An arginine juts from one strand of the energy transducer TonB from Flavobacteriaceae, a positive charge beside a patch of isoleucine and proline. The binder set against this surface is a nanobody of 118 residues. All structures and binding changes described here come from computation, and none has been measured in the laboratory.

The target sequence is: MSEKITAYVNKNFNKDLGSELGLSGINRINILFQINTKGDIVNIQARAPHPKLEEEAKAIIKSLPKMQPGTQRGKPVNVNYALPIIFQVQN

The starting nanobody is: QVQLQESGGGLVQAGGSLRLSCAASGSISRMLYLGWYRQAPGKEREFVAAIINYGNINYADSVKGRFTISRDNAKNTVYLQMNSLKPEDTAVYYCAVIDERDVDYEYWGQGTQVTVSS

Predicted starting complex, target first:
Amino acid sequence: MSEKITAYVNKNFNKDLGSELGLSGINRINILFQINTKGDIVNIQARAPHPKLEEEAKAIIKSLPKMQPGTQRGKPVNVNYALPIIFQVQN
Amino acid sequence: QVQLQESGGGLVQAGGSLRLSCAASGSISRMLYLGWYRQAPGKEREFVAAIINYGNINYADSVKGRFTISRDNAKNTVYLQMNSLKPEDTAVYYCAVIDERDVDYEYWGQGTQVTVSS
Repeated sequence: MSEKITAYVNKNFNKDLGSELGLSGINRINILFQINTKGDIVNIQARAPHPKLEEEAKAIIKSLPKMQPGTQRGKPVNVNYALPIIFQVQN
Repeated sequence: QVQLQESGGGLVQAGGSLRLSCAASGSISRMLYLGWYRQAPGKEREFVAAIINYGNINYADSVKGRFTISRDNAKNTVYLQMNSLKPEDTAVYYCAVIDERDVDYEYWGQGTQVTVSS
């Protein structure tokens, strides 16, 4: 599950945004969100070196296709995700 | 903690090829960043190539089309295939990784010398 979400973020992330914002080198975006018992994505938070990167990351997570809820002992449960993303700013 | 050891450096004539290896002391399958950097004498360390976020491959413009990064998770090893080498590729080459479990910490190897003669 996390691997598919990471791949989705990589595919959809605007790779030029970091250089447009004047960043360099290795940059980290830490994304937190929950998939609730109905499969909805809720409580999206992002920490990045720039607010525009945080907005971009949150928008991508909001655009994820419908998710299956997690289960424990056959019952749906809320699942929290911590999704670190790296991007390399070239120049 | 992860220990990294580069190998495969040496002296090669311009136009030649080398393959660098970076052997890790632990699993690399969960590394968020697997990369190569280089540092020539008197210059700052510069980015060469990386596998990021479990599969996104990035290259510096100066090496695109000549260098290829890859990995073998079963051997816990990252590779850099360097083709069409130029004198300006002369540097100490370092591998670096970031573990997904501690994204604020970078692990670095000791480096391997690559020298490209004209």

Residues are numbered sequentially along each chain, not by an antibody scheme. The target's strands present that arginine, Arg28, together with Ile26, Pro84, Ile86 and Gln88. Its Glu3, Thr6 and Asn10 are helical, and its Gln90 lies in a loop. The nanobody covers the strands with Leu32 and Tyr33 of CDR1 and Ile98, Val103 and Glu106 of CDR3, while CDR2 stretches from the helical residues to Gln90. Each step mutates the baseline, meaning the best design so far.

The first step is E106D, and according to the prediction this variant binds worse than the baseline. The binder's Glu106 forms a salt bridge with the target's Arg28, whereas the variant cannot be placed with confidence. Aspartate keeps the charge but is one methylene shorter, so it may lack the necessary reach.

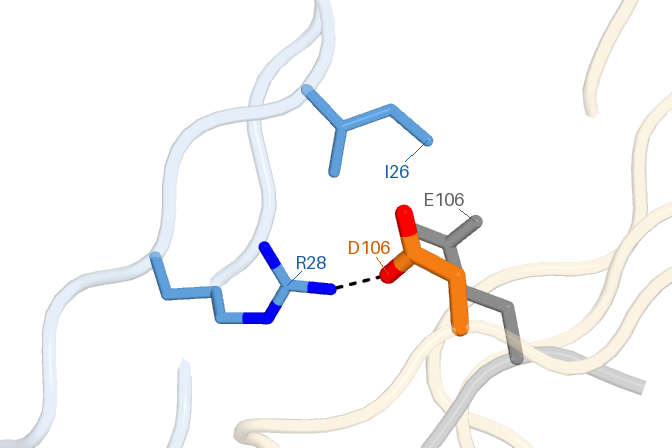
E106D near Ile26 and Arg28, with the old side chain in gray, the new one in orange and target residues in blue. In every panel, a dashed line is a polar contact in that particular model; a bond that most other predictions lack is treated as absent in the text.

The next step combines L32I, N58Q and V103F, and the variant is predicted to bind more tightly. In the binder, Ile32 rests on the target's Pro84 and Ile86 as leucine did. Gln58 in CDR2 hydrogen-bonds to the target's Gln90, which the shorter asparagine only grazed. Phe103 keeps valine's backbone hydrogen bond to the target's Arg28 and its contact with Pro84, and spreads onto Arg28, Asn30 and Ile86. The binder's Tyr54 meanwhile loosens from the target's Thr6. Broader packing and longer polar reach may both help, but their shares cannot be separated. All three mutations enter the baseline.

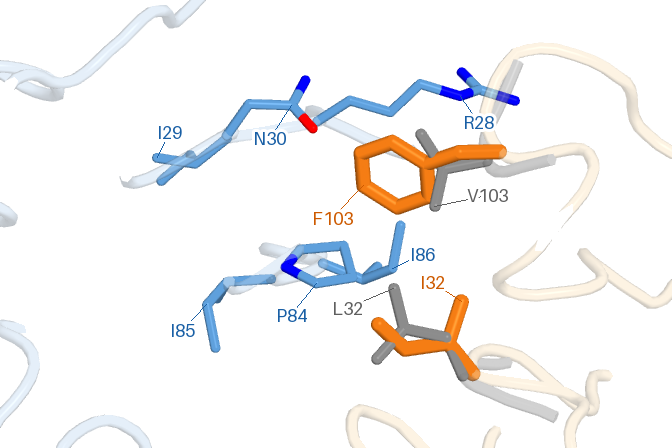
V103F and L32I beside the target's Arg28, Asn30, Pro84 and Ile86.

For N56D, F103P and E106D together, the predicted outlook is negative. The binder's Asn56, in CDR2, lay against the target's Asn10, while Phe103 and Glu106 held the target's Arg28. No reliable pose emerges afterwards. Proline lacks both an aromatic ring and a backbone NH, but E106D was already unfavorable alone, so proline's part is uncertain.

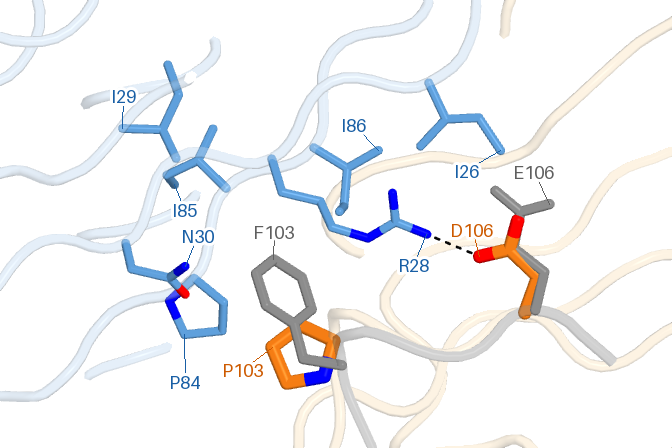
F103P and E106D with the target's Arg28, Pro84 and Ile86.

With N53S, the computed verdict is greatly weakened binding. The binder's Asn53, in CDR2, hydrogen-bonds to the target's Asn10 and to the backbone of Ile86, linking helix and strand. The serine variant has no dependable placement, and a short hydroxyl probably cannot span what the amide does.

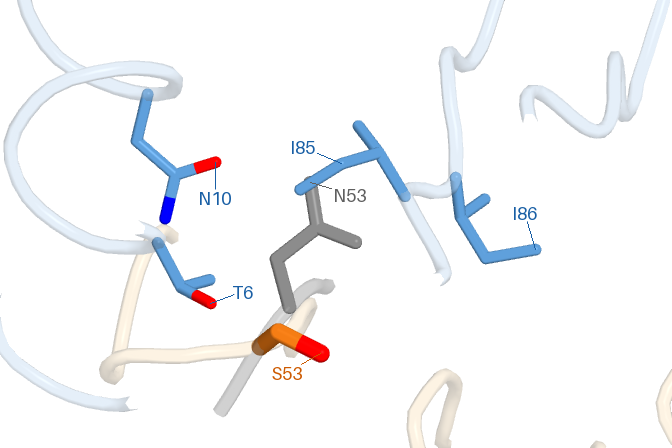
N53S laid onto the earlier pose, near the target's Thr6, Asn10, Ile85 and Ile86.

Following D104Y, the modelled complex shows severely impaired binding. The binder's Asp104, in CDR3, only brushes the target's Arg28, and the variant's position is unresolved. So faint a contact explains little, though losing a negative charge near the arginine or crowding the loop could matter.

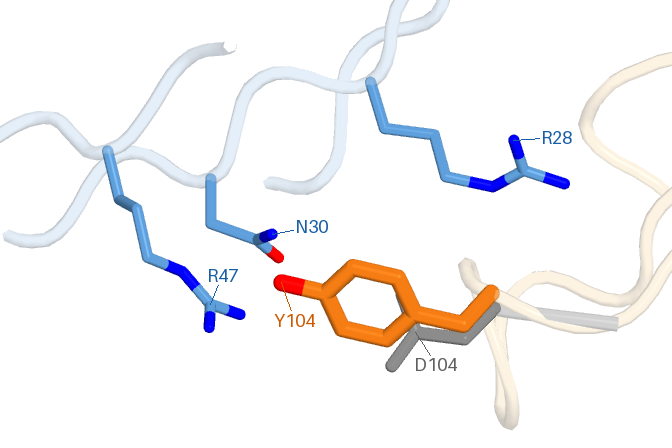
D104Y laid onto the earlier pose, near the target's Arg28, Asn30 and Arg47.

Judged against the baseline, Y54P is expected to diminish binding sharply. The binder's Tyr54 makes only glancing contact with the target's Thr6, yet the proline variant finds no convincing pose. Proline removes the ring and restricts the backbone, which might disturb the neighboring Asn53.

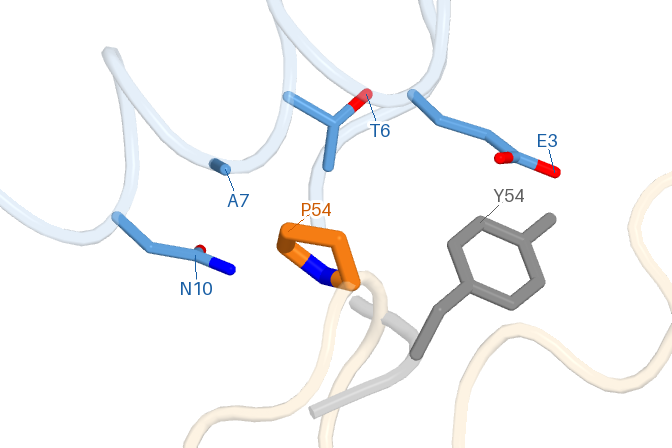
Y54P laid onto the earlier pose, near the target's Glu3, Thr6 and Asn10.

According to the prediction, E100A binds better than the baseline. The binder's Glu100, in CDR3, had no lasting partner on the target. Alanine just reaches the target's Pro84, and the binder's Tyr33 gains packing against the target's Gln88. Removing an unpaired charge near a nonpolar patch may let the surfaces settle together. The mutation is kept.

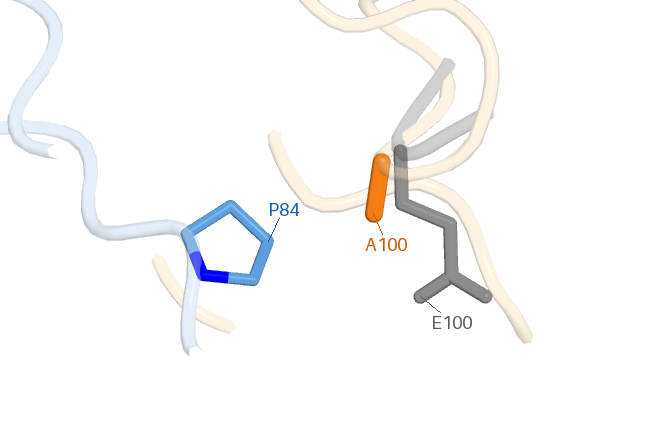
E100A beside the target's Pro84.

The variant pairing N56D with E106D is predicted to bind much less tightly. Beforehand, the binder's Asn56 skims the target's Asn10 and Glu106 pairs with the target's Arg28. Afterwards, the complex is too uncertain to read. Shortening the salt-bridge partner may again contribute, but this step cannot apportion the loss.

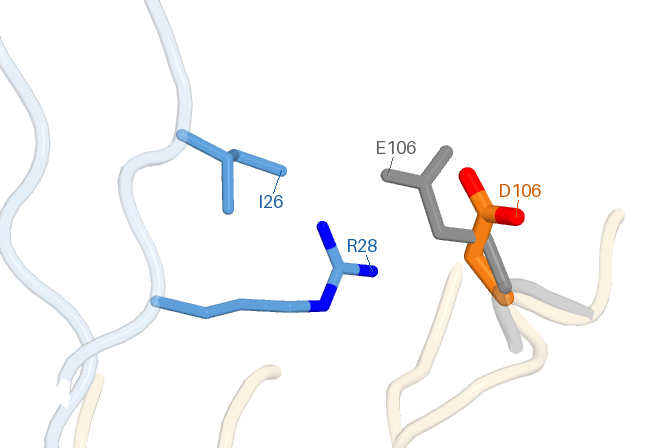
E106D laid onto the earlier pose, near the target's Ile26 and Arg28.

For N56D alone, the predicted outlook is strongly negative. The binder's Asp56 lies lightly against the target's Asn10, as asparagine did, and also approaches Lys15 without forming a salt bridge. The binder's Gln58 loses its hydrogen bond to the target's Gln90. In this setting the new charge appears to gain no firm partner.

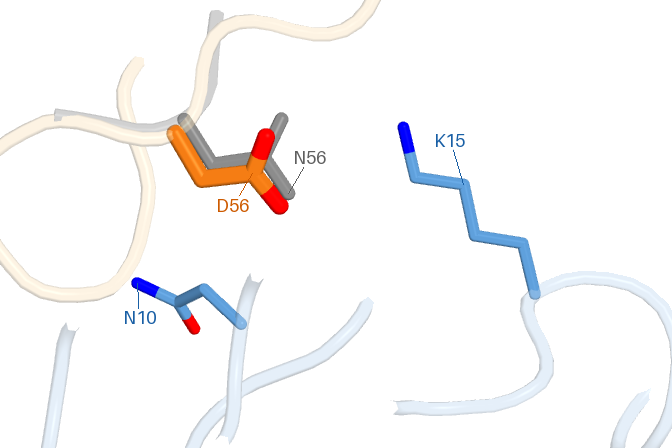
N56D beside the target's Asn10 and Lys15.

With R30S and N56D together, the computed verdict is greatly improved binding. The binder's Arg30, in CDR1, began with a salt bridge to the target's Glu3 but has no steady contact by now, and neither does serine. Asp56, however, now packs against the target's Asn10 and hydrogen-bonds to it. Since N56D alone fared poorly on the same baseline, R30S makes the difference, although it is never tested alone. Its own contacts do not show why, and an indirect effect on the loops is one possibility. Both mutations join the baseline.

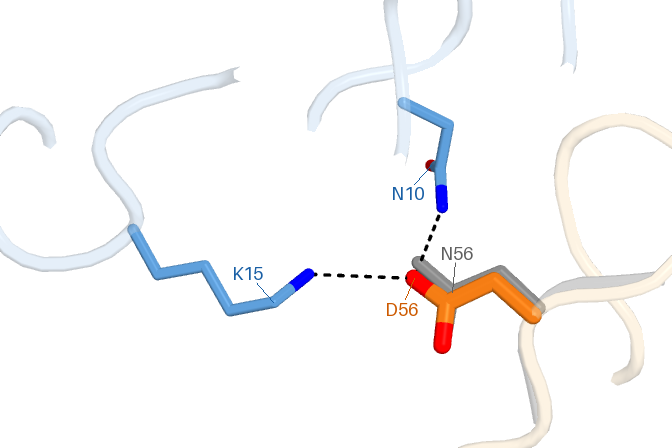
N56D, here in the variant carrying R30S, beside the target's Asn10 and Lys15.

Following Y54L, the modelled complex shows badly impaired binding. In the current baseline the binder's Tyr54 lies against the target's Glu3 and Thr6, while the leucine variant cannot be positioned reliably. A flat ring with a polar tip may suit this helical surface better than a branched hydrocarbon.

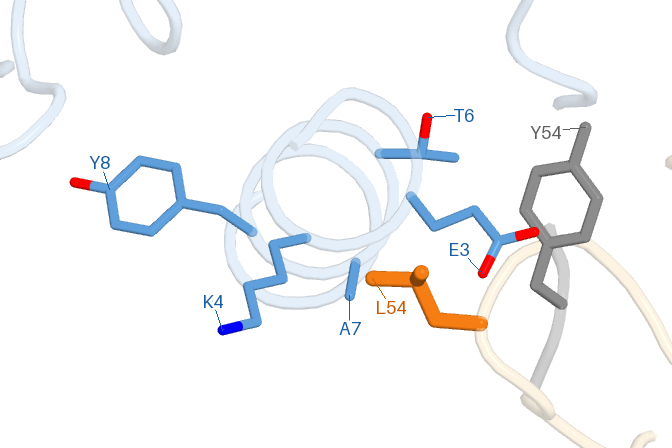
Y54L laid onto the earlier pose, near the target's Glu3, Thr6 and Ala7.

Judged against the baseline, Y33D, I52R and I98V together are expected to reduce binding greatly. The binder's Tyr33 covers the target's Ile26, Ile86 and Gln88 and hydrogen-bonds to that glutamine. Its Ile52, in CDR2, meets the target's Ile86 and Gln88, and its Ile98 meets Ile26. No trustworthy pose remains. Bringing charges onto a largely nonpolar patch while trimming Ile98 is a plausible cause.

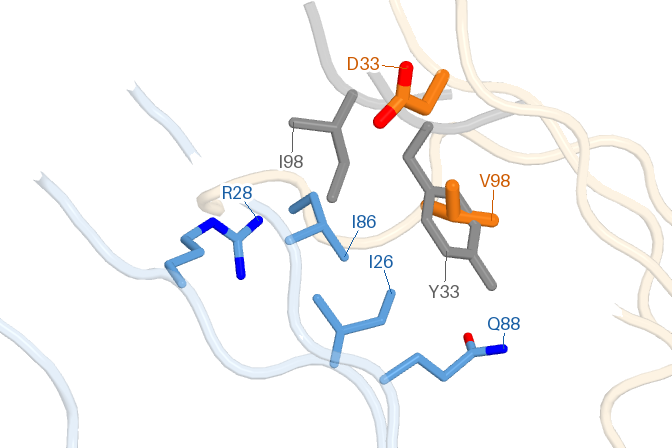
Y33D and I98V laid onto the earlier pose, near the target's Ile26, Ile86 and Gln88.

According to the prediction, the I32V, Y33L and Y54L variant binds far worse, and its placement is uncertain. Valine offers less surface than the binder's Ile32 did to the target's Pro84 and Ile86, and leucine cannot supply Tyr33's hydrogen bond to the target's Gln88. Y54L was very unfavorable alone, however, so neither CDR1 mutation is shown to be responsible.

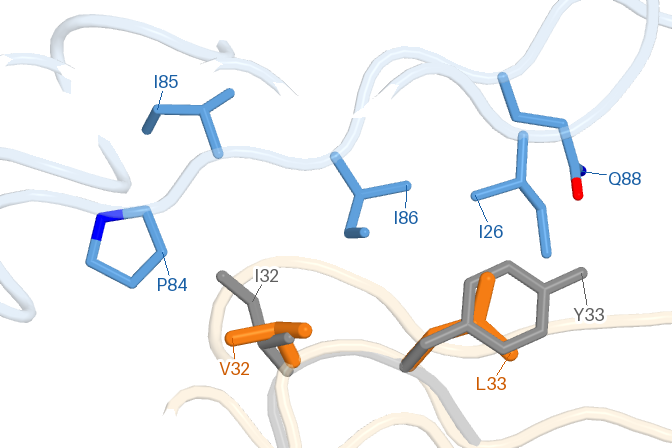
Y33L and I32V laid onto the earlier pose, near the target's Ile26, Pro84, Ile86 and Gln88.

The variant carrying Y33W, N53Q and I98F is predicted to bind much less tightly. The binder's Tyr33 and Ile98 shared the target's Ile26, and Asn53 linked the target's Asn10 and Ile86. Every replacement is larger, and no clear pose results. Crowding is possible, as is a misplaced amide, since neither shorter serine nor longer glutamine has served at position 53.

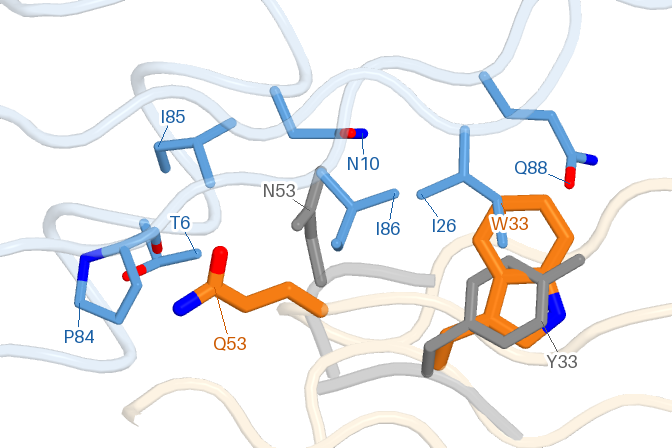
Y33W and N53Q laid onto the earlier pose, near the target's Asn10, Ile26, Ile86 and Gln88.

For I32W with D104W, the predicted outlook is strongly negative. The binder's Ile32 sat on the target's Pro84 and Ile86, and Asp104 grazed the target's Arg28. The variant has no settled orientation. Indole rings may be too bulky here, which would fit the earlier result with tyrosine at 104, but neither mutation is isolated.

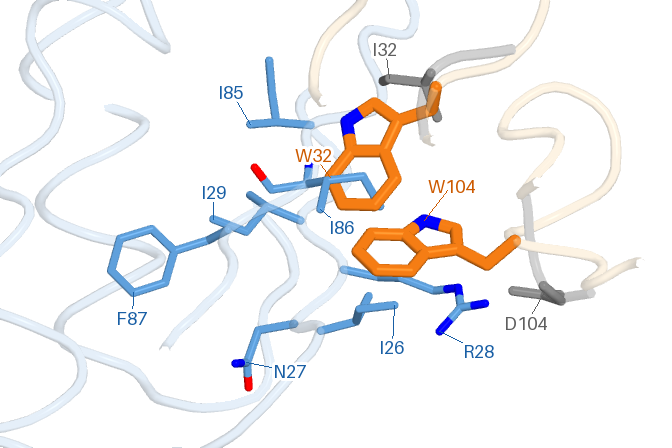
D104W and I32W laid onto the earlier pose, near the target's Ile26, Arg28 and Ile86.

With I32V, Y54R and F103M, the computed verdict is greatly weakened binding. The binder's Val32 keeps the target's Ile86 but loses Pro84, and Arg54 does not hold the target's Glu3 or Thr6 as tyrosine did. Met103 retains phenylalanine's contacts except with the target's Asn30. The binder's Asn53 shifts from the target's Thr6 to Ile85, and Asp56 loses its hydrogen bond to the target's Asn10. The loss appears to be spread over helix and strands.

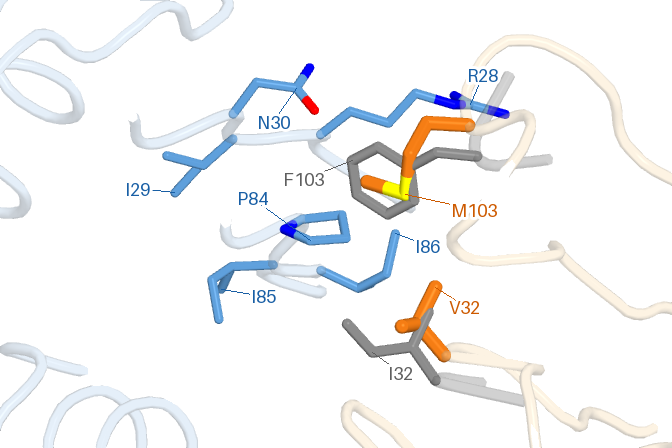
F103M and I32V beside the target's Arg28, Asn30, Pro84 and Ile86.

Following I52L, I98Y and E106L, the modelled complex shows severely impaired binding and no credible pose. The binder's Ile52 and Ile98 had fitted against the target's Ile86 and Ile26, respectively, and both change shape. Leucine at 106 cannot form the salt bridge to the target's Arg28. Any of these could contribute.

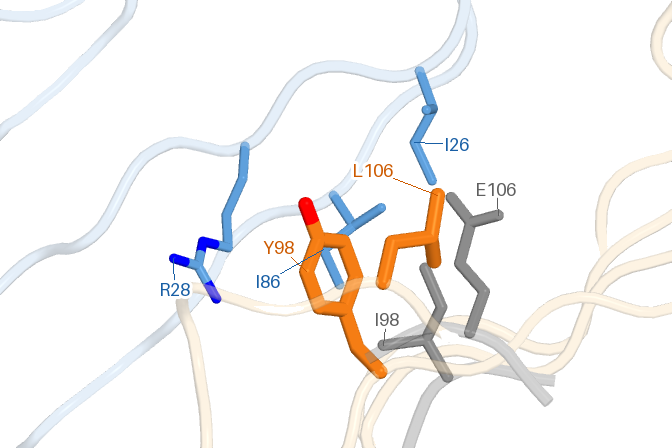
I98Y and E106L near the target's Ile26, Arg28 and Ile86.

The best design overall carries R30S, L32I, N56D, N58Q, E100A and V103F. It is predicted to bind far better than the starting nanobody, with a confidently modelled interface.

Its sequence is: QVQLQESGGGLVQAGGSLRLSCAASGSISSMIYLGWYRQAPGKEREFVAAIINYGDIQYADSVKGRFTISRDNAKNTVYLQMNSLKPEDTAVYYCAVIDARDFDYEYWGQGTQVTVSS

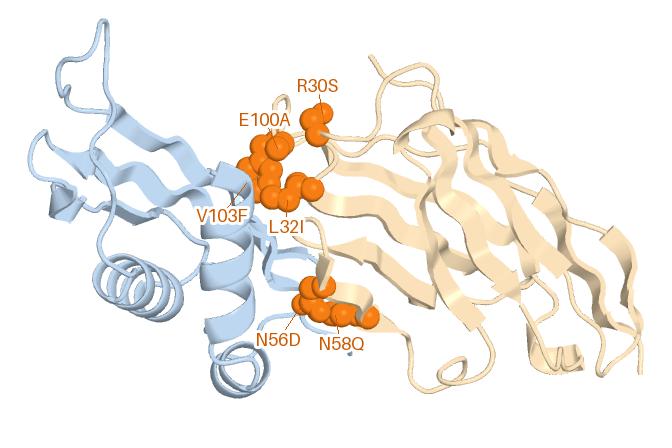
The final complex, with the target in pale blue, the binder in pale orange and the side chains that differ from the start as orange spheres.

On the target's strands, the predictions favor close nonpolar cover for Ile26, Pro84 and Ile86, supplied by the binder's Ile32, Tyr33, Ile52, Ile98 and Phe103, though these positions were varied only in combinations. The target's Arg28 is best met by a full-length glutamate at binder position 106 and a backbone hydrogen bond from 103. The target's Gln88 takes hydrogen bonds from the binder's Tyr33 and, in the final model, Gln58, while the binder's Phe47 and the backbone of Tyr59 engage the target's Gln90.

On the helical side, the predictions favor asparagine at binder position 53 to join the target's Asn10 and Ile86, and tyrosine at 54 over the target's Glu3 and Thr6. Aspartate at 56 is favored only in company with serine at 30, and alanine is preferred to an unpaired glutamate at 100. The predictions argue against shortening residue 53 or 106, replacing the ring at 54, putting an aromatic residue at 104 and, less certainly, adding charge or bulk over the nonpolar patch.